The target was the chemotaxis protein CheY from Halobacterium salinarum: AKQVLLVDDSEFMRNLLREILEEEFEIADEAENGVEAVEMYKEYDPDLVMMDIVMPIRDGIEATSEIKEFDAGAHIIMCTSIGQEEKMKKAVKAGADGYITKPFQKPSVMDAISDVLTA

The starting design was a 79-residue minibinder: SPDREFDEQVLELYRRLFDIPLTEEQQRVMAFMLEELAALDKARSPEELERRVREIEERYGVPREEMRRRFLRIYEENQ

Here is the predicted structure of the unmutated complex.
């Protein structure tokens, strides 16, 4: 199965994503900030990263940029919220490959993943 | 959570609607409620929780109490 890295500083939100993904993906690990996300990306070489935008220490935009600098072929989907449109534009410039919007719904999440992994 | 019954209703409705398309109103209300639960999970003090909820309110342009009323209406309509 393909490996996914879950990145969100809320355990509650990571649990929601896990419920959606665990039947079809292996969860490589879970990161709570952008520093951990970059470190775990290098350690696990996951097939996909689900990346929240706002996090302590290092945000998802910075982490996306760093991961893409390390591995231009990385597949990164941003997890966005209402009111984060400007931040999402910056994430796209940093190299984000797609996005999903809260609340996480299985069909939408799986469609976004399929689009990114088959592109 | 101080309002355990309400939080349980949020999760119940979210899971009931998990696999189906949501109306625009349902999306906004459910997103707000889930973000509030995430804020409760992350906050280490009542003051931090208040700041996190205010940030959510600012992004949605709707006060928390109004969103809770909208949620209860949607919840009751989906019983």
């Amino acid at each position: 199965a393909k490996q996914v890295l879950l990145v969100d500083d809320s355990e509650f939100m990571r649990n929601l994503l896990r419920e959606i993904l665990e039947e079809e993906f292996e969860i490589a690990d879970e990161a709570e900030n952008g520093v951990e996300a970059v470190e775990m990306y290098k350690e696990y070489d996951p097939d996909l990263v689900m990346m929240d935008i706002v996090m302590p220490i290092r945000d998802g935009i910075e982490a996306t940029s760093e991961i893409k600098e390390f591995d231009a072929g990385a597949h990164i989907i941003m997890c966005t919220s209402i009111g984060q449109e400007e931040k999402m534009k910056k994430a796209v410039k940093a190299g984000a490959d797609g996005y999903i919007t809260k609340p996480f719904q299985k069909p939408s999440v799986m469609d976004a993943i399929s689009d990114v992994l088959t592109a | 959570s101080p309002d355990r019954e309400f939080d349980e209703q949020v999760l119940e409705l979210y899971r009931r609607l998990f696999d189906i398309p949501l109306t625009e109103e349902q999306q906004r209300v459910m997103a707000f409620m889930l973000e509030e639960l995430a804020a409760l999970d992350k906050a280490r003090s009542p003051e931090e929780l208040e700041r996190r909820v205010r940030e959510i309110e600012e992004r949605y342009g709707v006060p928390r109490e109004e969103m809770r009323r909208r949620f209860l209406r949607i919840y009751e309509e989906n019983q």

The site on CheY was a hydrophobic patch formed by helical residues F12, M13, L16 and I20 and loop residues P103 and F104. It was bordered by D9, S10 and E19, by Q105 and K106, and by a loop carrying I82. The binder covered the patch with its first two helices, notably through Y14 and L34, while its third helix reached target I82. All structures and effects on binding described here were computed with a model, and none was measured. Each candidate carried substitutions in the parent, the best binder so far.

The substitution D41->Q scored below the starting design. In helix 2, D41 had hydrogen bonded to the backbone of target E11 and F12, despite lying near the negative charge of E11. Glutamine removed that repulsion but kept only the bond to F12, suggesting that the longer side chain fitted less well.

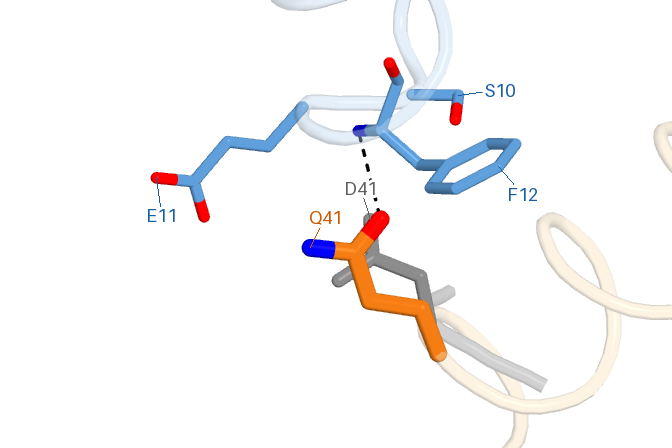
D41->Q is shown with the old side chain in gray, the new one in orange, and target S10, E11 and F12 in blue. Each close-up shows one of several predicted models, with close polar atoms joined by dashes; some don't hold up in repeat predictions, and the text doesn't count them.

L22->N, in the loop after helix 1, was predicted to bind worse. Leucine had packed against target Q105, whereas asparagine hydrogen bonded to it. A polar group gives up water to form such a bond, so the exchange may not have repaid the lost packing.

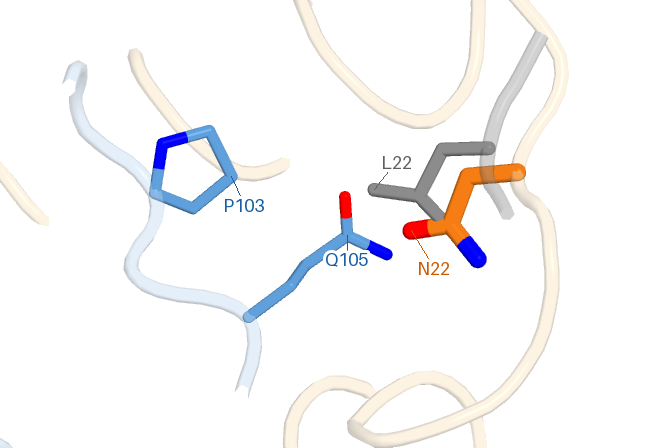
L22->N is shown beside target P103 and Q105.

A candidate combining A31->M, L34->T and D41->Y scored far below the parent. L34 had rested against target F12, L16 and P103, and threonine offered less nonpolar surface while the other substitutions added bulk. No reliable complex was predicted, so the cause remained uncertain.

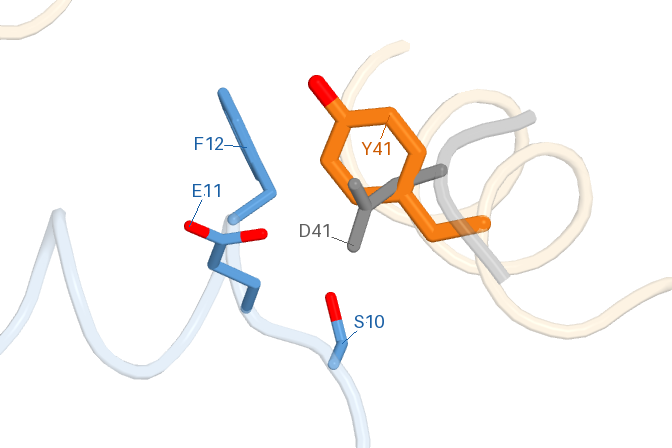
D41->Y is shown with target S10, E11 and F12.

Together, L11->M, E35->M and R59->Y were expected to hurt greatly. M11 still touched target F12, but M35 traded a hydrogen bond to target S81 for packing on target M13. Y59 reached target S81 and Q84, giving up arginine's bond to the backbone of target I82. The new contacts apparently did not make up for the old.

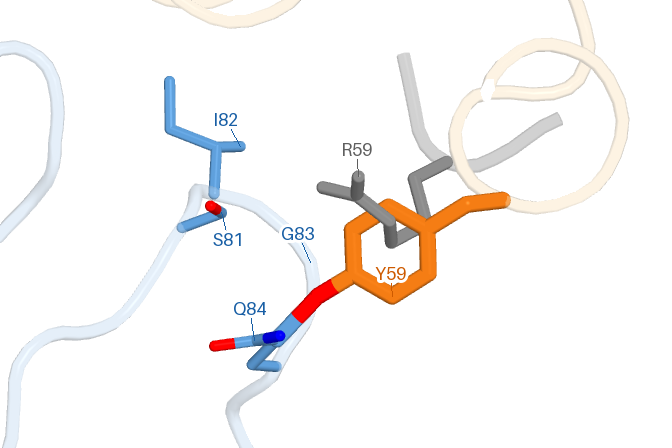
R59->Y appears beside target S81, I82, G83 and Q84.

With Q27->E, A38->P and A43->G, predicted binding was much worse. Binder positions 27 and 43 had little or no contact before or after, but position 38 lost its packing against target M13. Proline lacks the amide hydrogen that a helix uses and may have distorted helix 2.

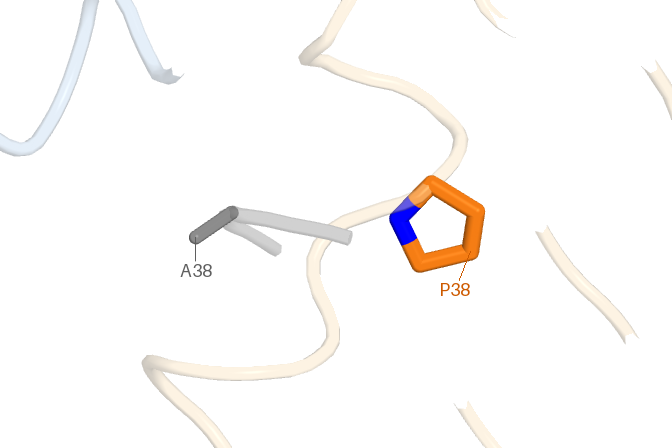
A38->P is shown with the old binder laid onto the new pose.

The combination of L22->N, R28->W and D41->R scored far below the parent. W28 preserved contact with target I82, but R41 lost the bonds to the backbone of target E11 and F12, and binder K42 lost its salt bridge to target D9. L22->N, already unfavorable alone, probably contributed.

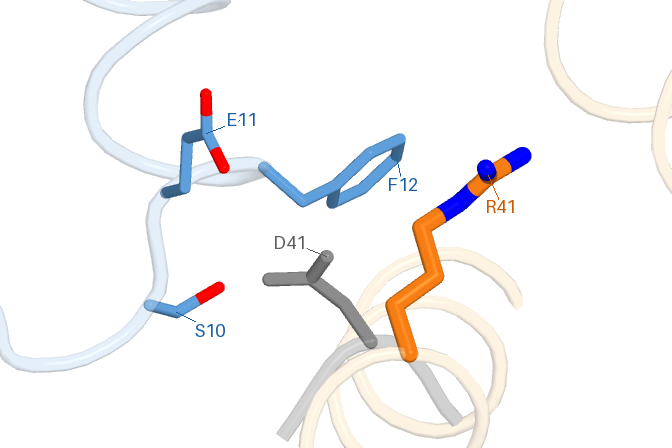
D41->R is drawn with target S10, E11 and F12.

Y60->D, in helix 3, was expected to hurt. The tyrosine ring had lain against target I82, and aspartate made no lasting contact. A short, charged side chain was presumably a poor partner for that nonpolar residue.

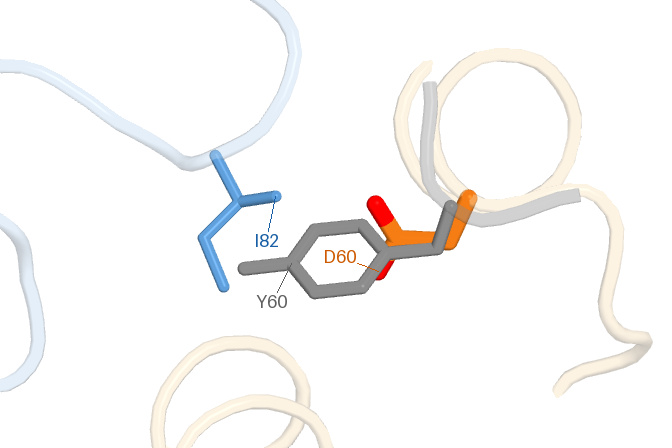
Y60->D is shown near target I82.

A candidate carrying F18->Q, A31->N and D41->P scored about level with the parent. Position 18 exchanged packing on target I20 and K106 for hydrogen bonds to the backbone of target F104 and K106. N31 bonded to the backbone of target K102, which alanine had only grazed, while P41 lost aspartate's contacts. Gains and losses may have cancelled.

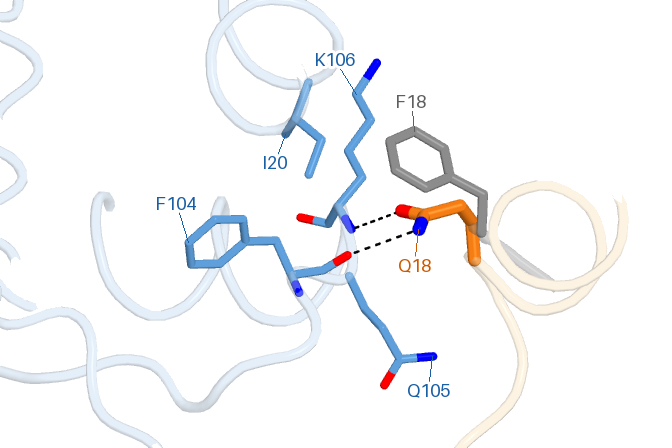
F18->Q appears with target I20, F104, Q105 and K106.

Q9->L, L37->I and E65->A left predicted binding about the same. Binder positions 9 and 65 made no sustained contact in either form. Isoleucine at 37 met target F12 as leucine had, consistent with a conservative exchange.

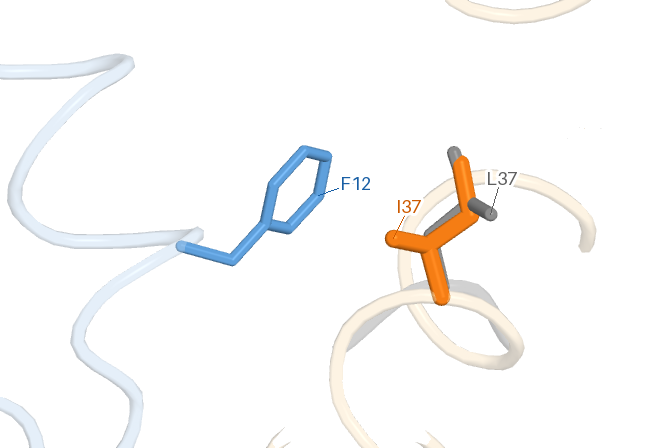
L37->I is shown against target F12.

The set L11->Y, Y14->V and E35->S was predicted to bind far worse. Y14 had packed against target L16 and F104 and hydrogen bonded to the latter's backbone, and valine has neither its reach nor its hydroxyl. That loss was a plausible cause, but contacts with target F12 and S81 were also at stake, and the binder could not be placed with confidence.

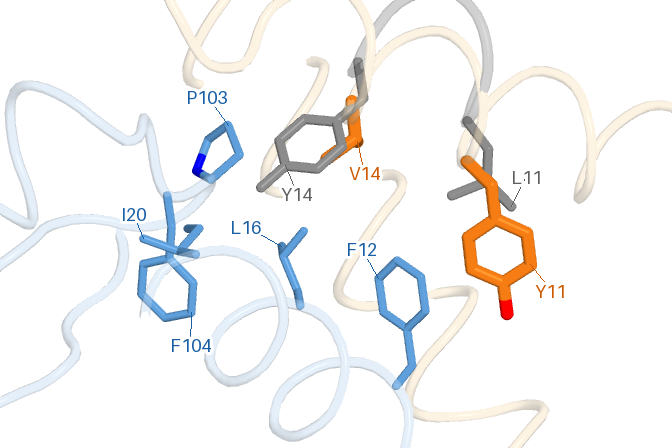
Y14->V and L11->Y are drawn with target F12, L16, I20, P103 and F104.

Combining E12->R, F18->R and A38->P gave a candidate that scored below the parent. Binder R12 stayed out of the interface. R18 gave up packing on target I20 but gained a salt bridge to target E19 and bonded through its backbone to target Q105 and K106. Proline again removed the contact with target M13 and may have masked any benefit.

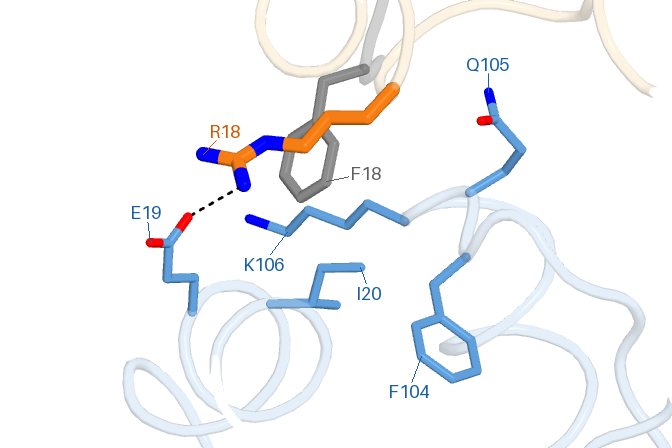
F18->R is shown with target E19, I20, F104, Q105 and K106.

F18->I alone was predicted to bind better, and this candidate became the parent. Isoleucine kept the packing against target I20, while its backbone gained hydrogen bonds to target Q105 and to the backbone of target K106. A smaller hydrophobic group probably let the end of helix 1 settle against the target without sacrificing the nonpolar contact, as glutamine and arginine had done.

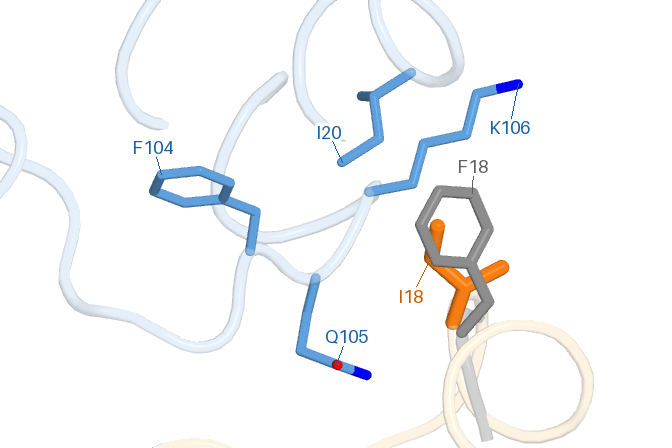
F18->I appears with target I20, F104, Q105 and K106.

Against this parent, L34->K, L37->F and Y60->W were expected to hurt severely. Lysine put a charge where leucine had met the hydrophobic patch, and larger rings replaced partners of target F12 and I82. Burying a charge is costly, but with no dependable model of the complex this explanation was tentative.

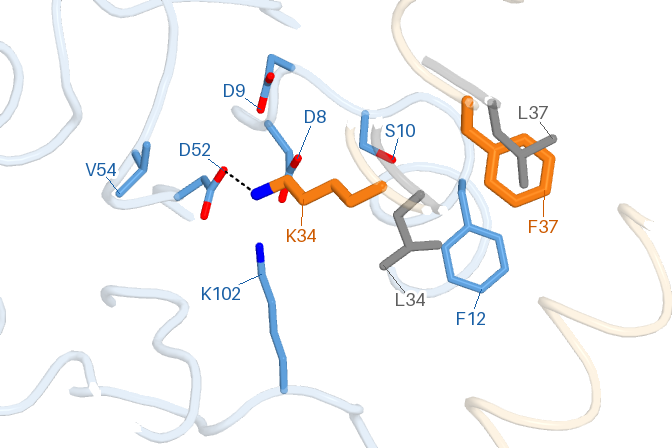
L34->K and L37->F are shown, with the old binder laid onto the new pose, near target residues including D9, F12 and K102.

A31->E, L34->F and D41->M together scored far below the parent. Again no convincing complex emerged. Glutamate may have crowded target K102 and P103, phenylalanine may have been the wrong shape for leucine's place, and methionine could not reproduce aspartate's side-chain hydrogen bonds.

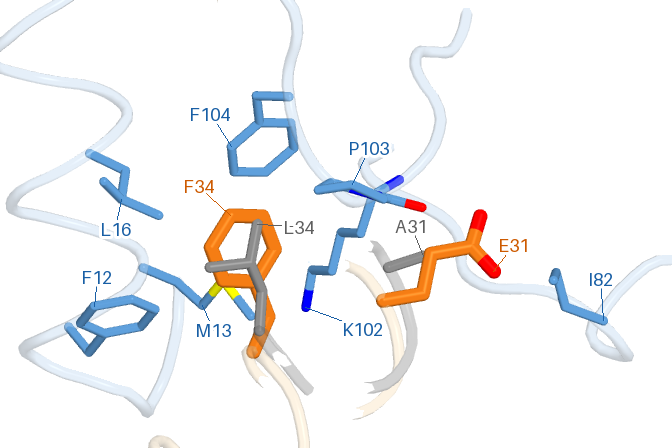
L34->F and A31->E appear among target residues including F12, L16, K102 and P103.

The candidate with I20->G, Q27->S and D41->A scored above the parent, and all three substitutions were carried forward. G20 kept the backbone bond to target Q105, and S27, like glutamine, only brushed target P103. A41 gave up aspartate's hydrogen bonds but removed the charge near target E11, and binder A38 now reached target F12. Relieving repulsion without adding bulk might explain the contrast with D41->Q, although alanine was not tested alone.

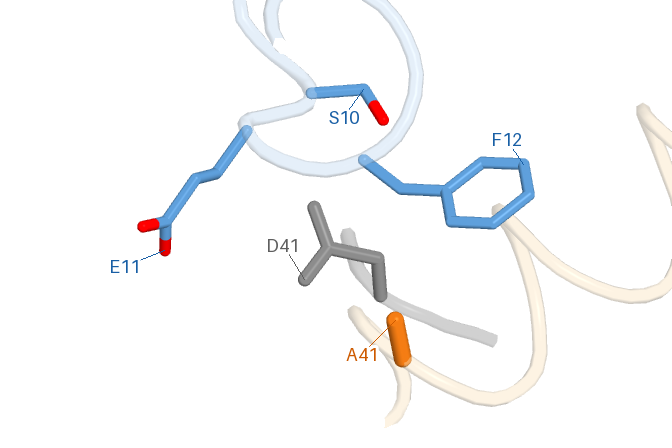
D41->A is shown with target S10, E11 and F12.

I18->V, D19->S and L22->M made no appreciable difference to predicted binding, so the parent was retained. V18 preserved isoleucine's contacts, and position 19 remained peripheral. M22 added packing on target P103 and a backbone bond to target Q105, perhaps offset by the loss of similar contacts from binder M30 and G20.

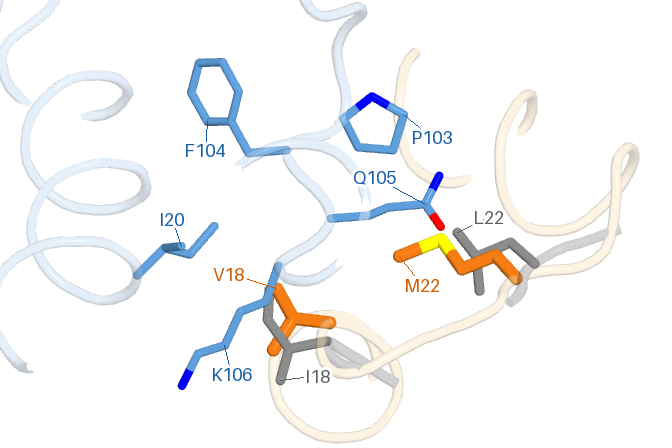
I18->V and L22->M are drawn with target I20 and P103 through K106.

S27->A scored about the same as the parent and was not kept. Either side chain only grazed target P103, suggesting that the hydroxyl mattered little here. Binder R28, R59 and Y60 lost contacts with target I82 at no evident cost.

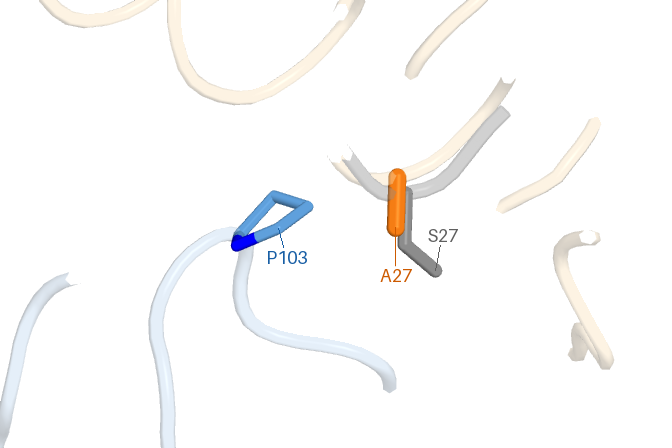
S27->A is shown beside target P103.

When S27->A was joined by R28->I and L40->A, the candidate was predicted to bind slightly worse. I28 packed on target I82 as arginine had, A27 stayed marginal, and position 40 had no lasting contact. The contacts did not clearly explain the small decline.

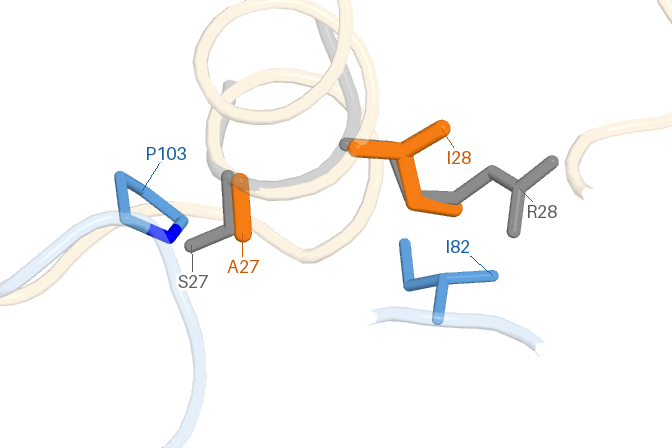
R28->I and S27->A appear with target I82 and P103.

I18->V, L22->M and R73->V produced a candidate that scored slightly above the parent and replaced it. V18 held its contacts with target I20 and K106, and M22 again extended leucine's packing from target Q105 to P103. Unlike the earlier candidate with this pair, it retained D19 and altered position 73 in helix 4. Neither residue at 73 had a steady target contact, so the source of the small gain was unclear.

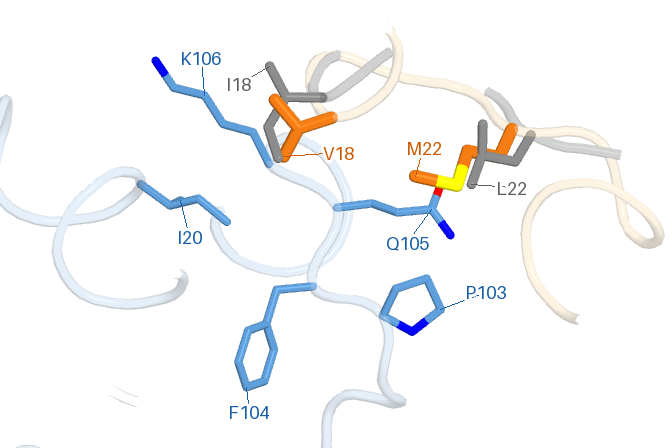
I18->V and L22->M are shown beside target I20 and P103 through K106.

That candidate was the best overall, predicted to bind far better than the starting design: SPDREFDEQVLELYRRLVDGPMTEEQSRVMAFMLEELAALAKARSPEELERRVREIEERYGVPREEMRRRFLVIYEENQ

It carried F18->V, I20->G, L22->M, Q27->S, D41->A and R73->V, and its interface was modelled with confidence.

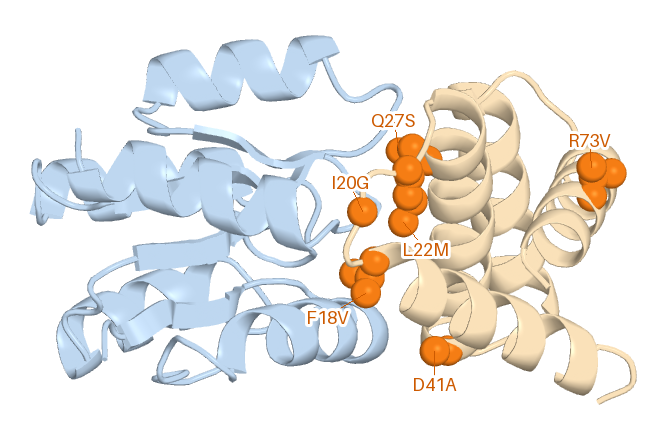
The final complex is shown with the target in pale blue, the binder in pale orange, and side chains that differ from the start as orange spheres.

The predictions favored a binder that covered the target's hydrophobic patch with leucines at 11 and 34, tyrosine at 14, leucine or isoleucine at 37, and alanine at 38. Position 18 was best served by a compact, branched hydrophobic residue that touched target I20 while its backbone bonded to target K106. Leucine or methionine suited position 22, and the best designs had small residues at 20, 27 and 41, although these were adopted as a group. At the rim, the final binder kept R15 paired with target E19, and R59 and Y60 against target I82.

The predictions disfavored asparagine at 22, glutamine at 41 and aspartate at 60, each tested singly. On the weaker evidence of combined substitutions, they also argued against replacing Y14 or L34, placing proline at 38, or putting a bulky side chain at 41.